User: The target is thymidylate synthase complementing protein: MIKIERTSVMNFENAIRGARNPMNSWNRMDSYYDGKGNFIMGPNDLNLAQRLARAGSDHRKFIRQIFVSVDFTAPLYWWKEYDTYKVATVANSTSTMHKIASKPFELEDFSYDHMNEKALASLKATIDVLEELRQEYLETKDKTIWYSMIQLLPSNYHQMRTCTLNYETLMNIYYARRTHKLQEWHDVCDWIASLPYAKELILAVEKKPAE
The starting design is this minibinder: QVSDSELADLEELYLQAVELLAELGKSPPNAPLAAAFSSRLNNASGMSSEDMREMLEAMIRILEARRRARQ

Backbone model:
């Protein structure tokens, strides 16, 4: 299970202005911010941006300048795969190593939405042990108990990170992950498709396997 | 100064050239030419509108001829 919150899309205007530098066509800019701060792409800017994005990697570089900030709360097994997208990404995470004992372990701290009864029963038993170890650690400050919790912590434990990406990285994620086995990747791809002008700048780009 | 109509025409020529380069770049015999013209286009900043129009019209003529010869 993945939670996706606090999406902020930035720098559209500057990215479009940059895309007009080759032709000195700045006087044709027709985009604006509405009264709510949403970027509204005008028909001239949209025609330019969409046709450049479709024309290949040599012409779509401007989408690297469209940034997205978002909070992902996701299991560690998903973060392990997300971390392969190192180029042009930044993340600030909640601390697991330093804060593991700071609050009680609860079932909702873990992804279990696809577990059968046997796996769920084992998870609940594991959480009970983690909570016992947490209380013992708080009383004793014994670092061997802390290390036992770290080694026992299953990969479906949630971590929240504030991530910044660009539209080109999001395009690469979309095409690499939209057919993935993990539901978390489908949910992320649905979120990518919901971003401003994603249909025109990300989804309308010709599909390329592994590129 | 260049009129809004002239800028619109120039922009359409630019996008036509970009689209032809993308199409021909997929063809191995034409890929080196497409790469060279894409580089020339990317280094065109600072050109006058008149010089840009002449360059784009010449590129389109060459690229259209290459596309027709392939068909």
């Amino acid at each position: 299970m993945i939670k996706i919150e606090r999406t902020s899309v930035m720098n559209f205007e500057n990215a479009i202005r940059g895309a007009r530098n080759p032709m000195n066509s700045w006087n044709r800019m027709d985009s604006y911010y509405d009264g709510k701060g949403n970027f509204i792409m005008g028909p001239n800017d949209l025609n330019l941006a969409q046709r450049l994005a479709r024309a290949g990697s040599d012409h779509r570089k401007f989408i690297r300048q469209i940034f997205v900030s978002v909070d992902f709360t996701a299991p560690l097994y998903w973060w392990k795969e997300y971390d392969t997208y190192k180029v042009a990404t930044v993340a600030n995470s909640t601390s697991t190593m330093h804060k593991i004992a700071s609050k009680p372990f609860e079932l909702e701290d873990f992804s279990y939405d696809h577990m059968n009864e046997k796996a769920l029963a084992s998870l609940k038993a594991t959480i009970d042990v983690l909570e016992e170890l947490r209380q013992e650690y708080l009383e004793t400050k014994d670092k061997t108990i802390w290390y036992s919790m770290i080694q026992l912590l299953p990969s479906n434990y949630h971590q929240m990170r504030t991530c910044t990406l660009n539209y080109e990285t999001l395009m690469n994620i979309y095409y690499a992950r939209r057919t993935h086995k993990l539901q978390e990747w489908h949910d992320v791809c649905d979120w990518i498709a919901s971003l401003p002008y994603a249909k025109e700048l990300i989804l309308a780009v010709e599909k390329k396997p592994a590129e | 100064q260049v009129s809004d109509s002239e800028l619109a025409d120039l922009e359409e020529l630019y996008l036509q050239a970009v689209e032809l380069l993308a199409e021909l770049g997929k063809s191995p015999p034409n890929a080196p030419l497409a790469a060279a013209f894409s580089s020339r286009l990317n280094n065109a900043s600072g050109m006058s509108s008149e010089d840009m129009r002449e360059m784009l019209e010449a590129m389109i003529r060459i690229l259209e001829a290459r596309r027709r010869a392939r068909q």
How does it sit?

Reply: All structures and binding outcomes here are computed, with no experiment behind them. The binder leads with its first helix. Its Glu11 forms salt bridges with target Arg20 and Arg28, while Glu12 and Glu19 pair with target Arg51. Binder Leu15 lies against target Leu48, Arg51 and Leu52, and Val18 against target His59. Binder Leu10 and Tyr14, with Met52 and Leu56 from the third helix, surround target Met23.

User: Is A22E/S45P favourable for binding?

Reply: It is predicted to be unfavourable. In the first helix, binder Glu22 touches target Ala55 as alanine did, but finds no charged partner. Loop residue Ser45 grazed target Asn21 and Pro22, whereas proline makes no lasting contact, and binder Leu56 leaves target Met23. Either change could be responsible.

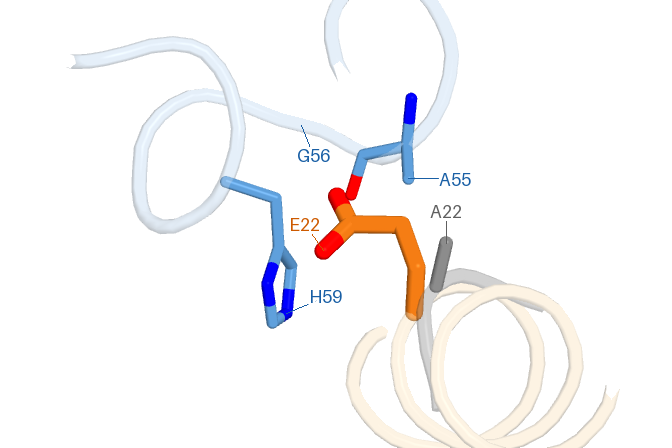
A22E near target Ala55, Gly56 and His59, with the old side chain gray, the new one orange and target residues blue. Here and below, any dashes link polar atoms that lie close in one sampled model; some don't hold up in repeat predictions, and the text doesn't count them.

User: Does L15Q/Q16R make the association less stable?

Reply: Yes, far less stable in the prediction, with no reliable placement of the binder. Its Gln16 only skimmed target Arg51, but Leu15 covered target Leu48 and Leu52. Polar glutamine probably suits that greasy patch poorly, and Arg16 may repel target Arg51.

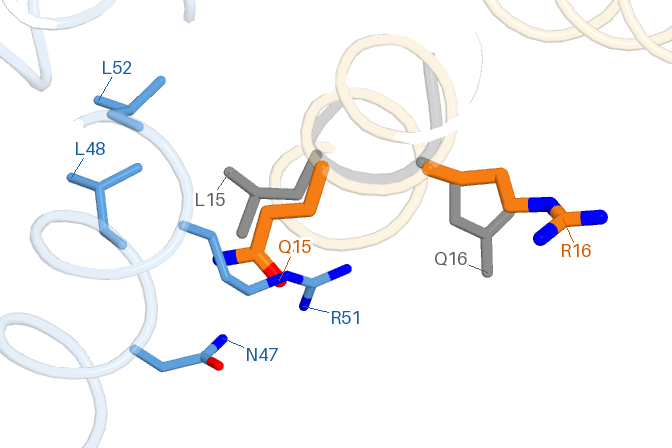
L15Q/Q16R laid onto the earlier design's pose, beside target Asn47, Leu48, Arg51 and Leu52.

User: Does V18L/L56N make the binder stick better?

Reply: No, predicted binding stays roughly where it was. Binder Leu18 meets target His59 as valine did, while the polar Asn56 gives up target Met23. Binder Ser45 now touches that methionine, and other small gains and losses may cancel. The starting design remains the running best.

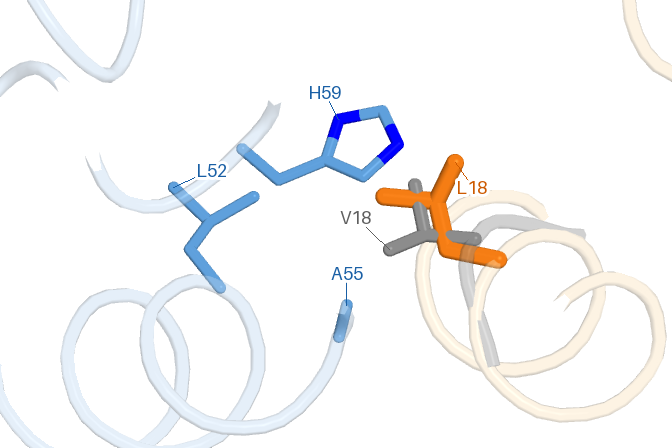
V18L beside target Leu52, Ala55 and His59.

User: With A35K/R66A, is binding tightened or loosened?

Reply: Seemingly neither, as modelled. These positions, in the binder's second and third helices, have no persistent target contact before or after. Binder Ser38 gains a hydrogen bond to target His59 without evident benefit, and the changes are not kept.

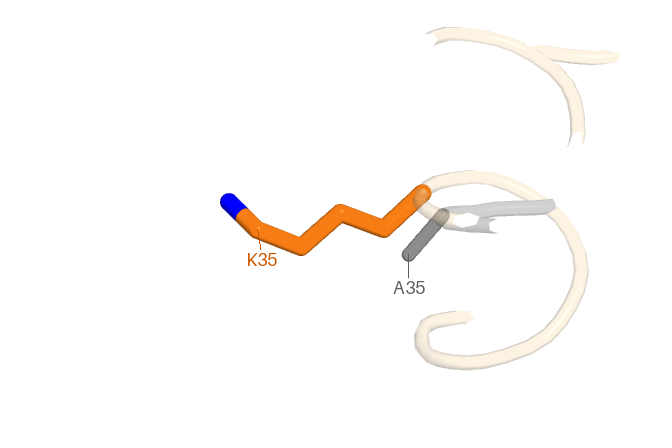
A35K, with no target residue close enough to be drawn.

User: Is Y14W/R40E favourable or unfavourable?

Reply: Unfavourable, the prediction says. The larger ring of binder Trp14 keeps tyrosine's contacts with target Met23 and Leu52 and adds Pro22, but binder Leu10 and Leu56 lose hold of target Met23. Position 40, in the second helix, stays off the interface with either charge, so the cause is unclear.

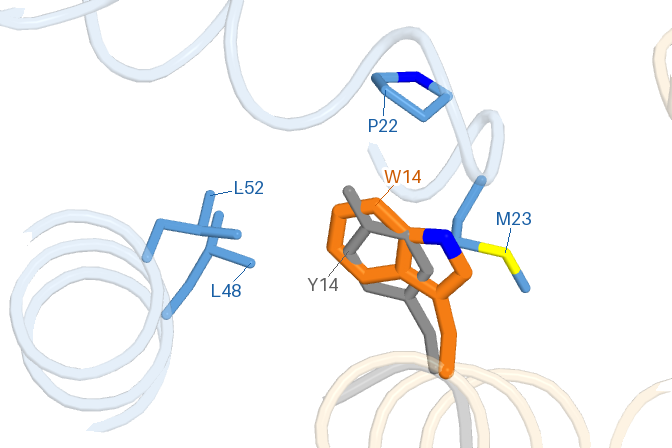
Y14W among target Pro22, Met23, Leu48 and Leu52.

User: Does Y14W/S45G destabilise the association?

Reply: No, the modelled association becomes more stable, and this variant is the new running best. Binder Trp14 makes the same trade as before, but the loop differs. Where Ser45 only brushed the target, Gly45 and neighbouring Ala44 form backbone hydrogen bonds with target Pro22. Glycine's flexibility plausibly lets the loop approach, though its effect is not isolated.

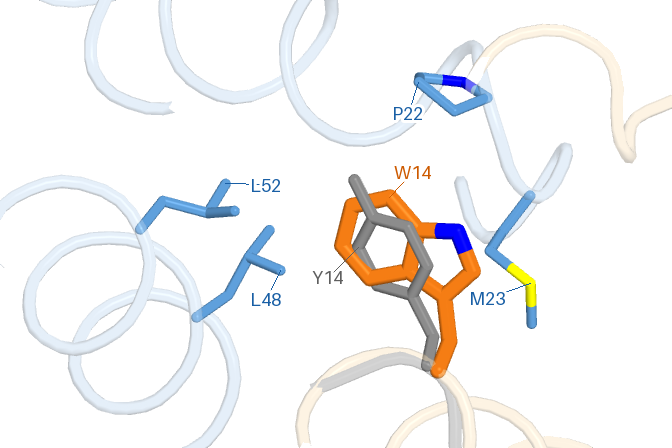
Y14W with target Pro22, Met23, Leu48 and Leu52.

User: Does A8V/K26R improve binding?

Reply: No, predicted binding is worse than for the running best. Both changes add first-helix contact: Val8 rests on target Arg28, which alanine hardly reached, and Arg26 on target Lys208, where lysine had grazed Glu206. However, binder Leu7 and Glu11 stop packing against target Arg28, and Ala44 loses its backbone bond. Valine may crowd its neighbours, and arginine beside lysine pairs like charges.

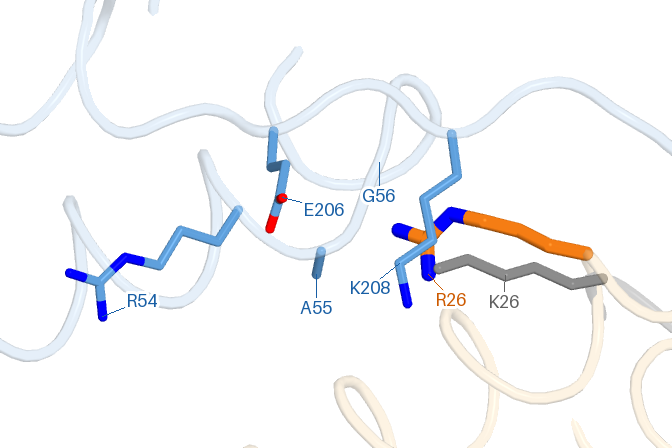
K26R near target Arg54, Ala55, Gly56, Glu206 and Lys208.

User: Does L10N/W14M tighten or loosen binding?

Reply: It loosens it, by the look of the model. Binder Asn10 only skims target Met23, as leucine did in the running best. Binder Met14 keeps target Met23 but lacks tryptophan's reach to Pro22 and Leu52. New polar contacts elsewhere do not compensate, which suggests that a broad ring is useful here.

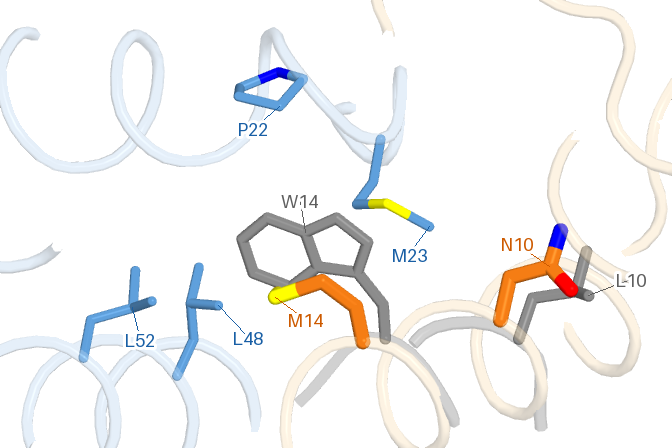
W14M/L10N beside target Pro22, Met23, Leu48 and Leu52.

User: Is E11D/W14Y favourable?

Reply: It is computed to be unfavourable. Binder Asp11 retains the salt bridges to target Arg20 and Arg28, and Tyr14 covers tryptophan's partners plus target Leu48. The local contacts therefore do not explain the decline. The binder loop does lose its backbone bonds to target Pro22, perhaps because the shorter acid shifts the binder.

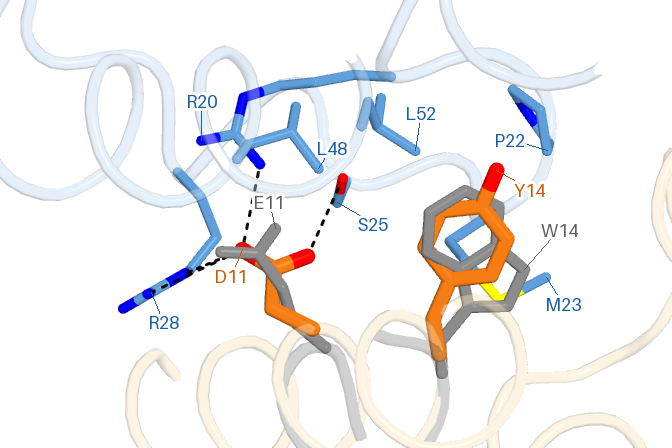
E11D/W14Y with target Arg20, Pro22, Met23, Ser25, Arg28, Leu48 and Leu52.

User: Does E11S/V18S make the association less stable?

Reply: Yes, predicted stability falls sharply, and no trustworthy pose emerges. Serine is too short and uncharged to replace binder Glu11 between target Arg20 and Arg28, and it offers less nonpolar surface than Val18 did against target His59. Either loss could matter.

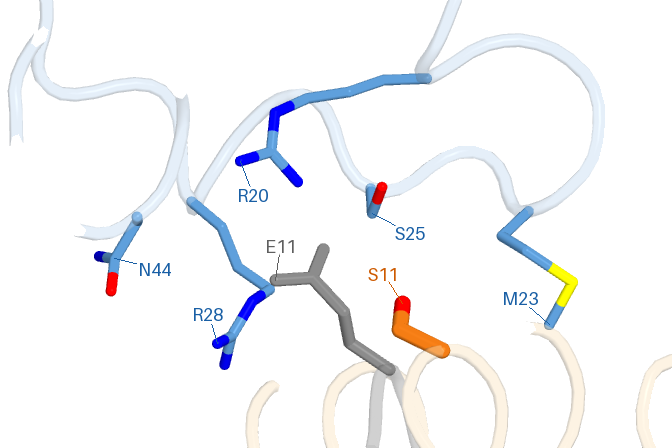
E11S near target Arg20, Met23, Ser25, Arg28 and Asn44.

User: Does N42V/G45T help the binder stick?

Reply: No, modelled binding is far worse. Second-helix Asn42 lightly touched target Pro22, and valine loses even that. With Thr45, the binder loop's backbone bonds to target Pro22 disappear. A branched side chain probably resists the loop shape that glycine allows.

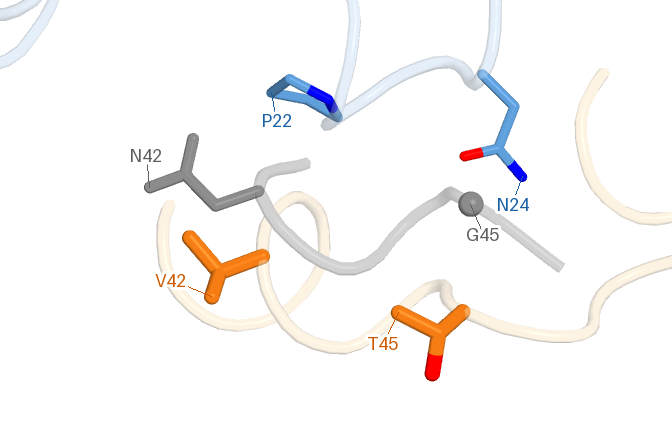
G45T/N42V beside target Pro22 and Asn24.

User: With L15F/S38Y, is binding tighter or looser?

Reply: Much looser, in the prediction. Binder Phe15 keeps target Leu48 and Arg51 but misses Leu52. Binder Tyr38 packs against target Pro22 and hydrogen-bonds to His59, which serine scarcely touched, yet the loop's backbone bonds vanish. The added bulk may prevent close seating.

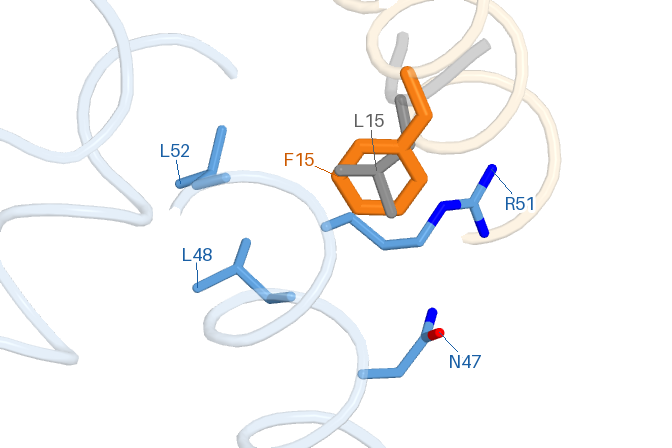
L15F against target Asn47, Leu48, Arg51 and Leu52.

User: Is P29R/M52K favourable or unfavourable?

Reply: Favourable, as computed, and it becomes the running best. Binder loop position 29 has no lasting target contact either way. Binder Lys52 lies along target Met23 as methionine did, while adding hydrogen bonds to target Asn24 and the backbone of Pro22. That pairing of a greasy stem with a polar tip likely explains the gain, which comes despite losing the Ala44 and Gly45 backbone bonds.

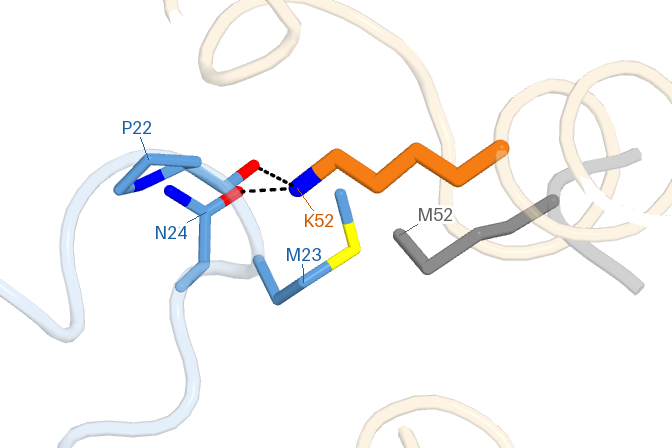
M52K beside target Pro22, Met23 and Asn24.

User: Does E12R/L15A make the association less stable?

Reply: Yes, it is predicted to be far less stable. Binder Arg12 forfeits glutamate's salt bridge with target Arg51 and brings a like charge nearby. Binder Ala15 still touches target Arg51 but cannot reach Leu48 or Leu52. Charge pairing and hydrophobic cover go together, so their shares are unknown.

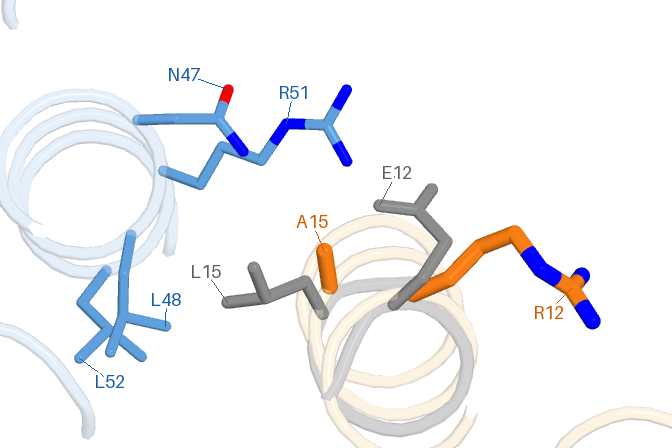
L15A/E12R near target Asn47, Leu48, Arg51 and Leu52.

User: Does W14Y/L56I make the binder stick better?

Reply: Yes, predicted binding improves, making this the running best. Binder Tyr14 keeps target Met23 and Leu52 while giving up tryptophan's contacts with Pro22 and Leu48. Binder Ile56 settles against target Met23, which leucine was only grazing. The smaller ring may leave room for that fit, but neither change is tested alone.

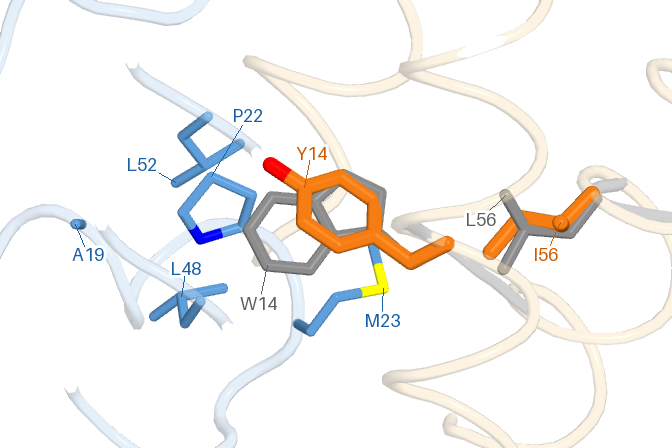
W14Y/L56I with target Ala19, Pro22, Met23, Leu48 and Leu52.

User: Which design is best overall, and what does this target want?

Reply: That last variant is best, with a confidently modelled interface and far better predicted binding than the start. It carries P29R/S45G/M52K/L56I, with position 14 back to tyrosine: QVSDSELADLEELYLQAVELLAELGKSPRNAPLAAAFSSRLNNAGGMSSEDKREMIEAMIRILEARRRARQ

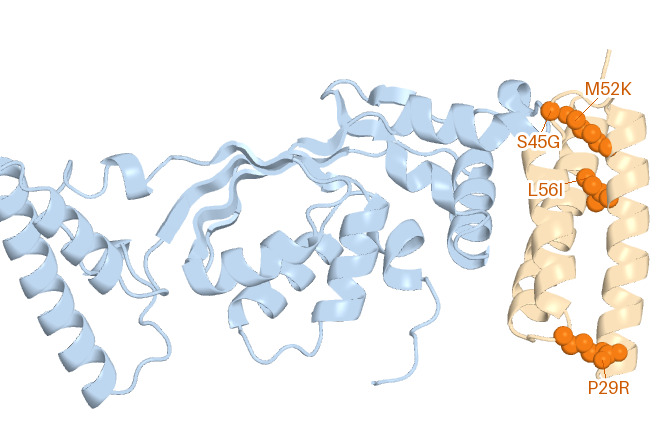
The final complex, with the target pale blue, the binder pale orange and side chains that differ from the start as orange spheres.

The predictions favour a first helix with acids around a hydrophobic middle. Binder Glu11 faces target Arg20 and Arg28, and Glu12 and Glu19 face target Arg51. Between them, leucine suits position 15 against target Leu48 and Leu52, an aromatic ring suits 14 against target Met23 and Leu52, and a modest nonpolar residue suits 18 against target His59.

Around target Pro22, Met23 and Asn24, they favour binder Leu10 and Ile56 for packing, Lys52 for packing with hydrogen bonding, and a flexible Gly45, whose backbone bonds to the target in the final model.

They disfavour variants that shorten or remove the acid at 11, reverse the charge at 12, put glutamine, alanine or phenylalanine at 15, or place proline or threonine at 45. Since every variant pairs changes, these preferences are inferences about individual positions.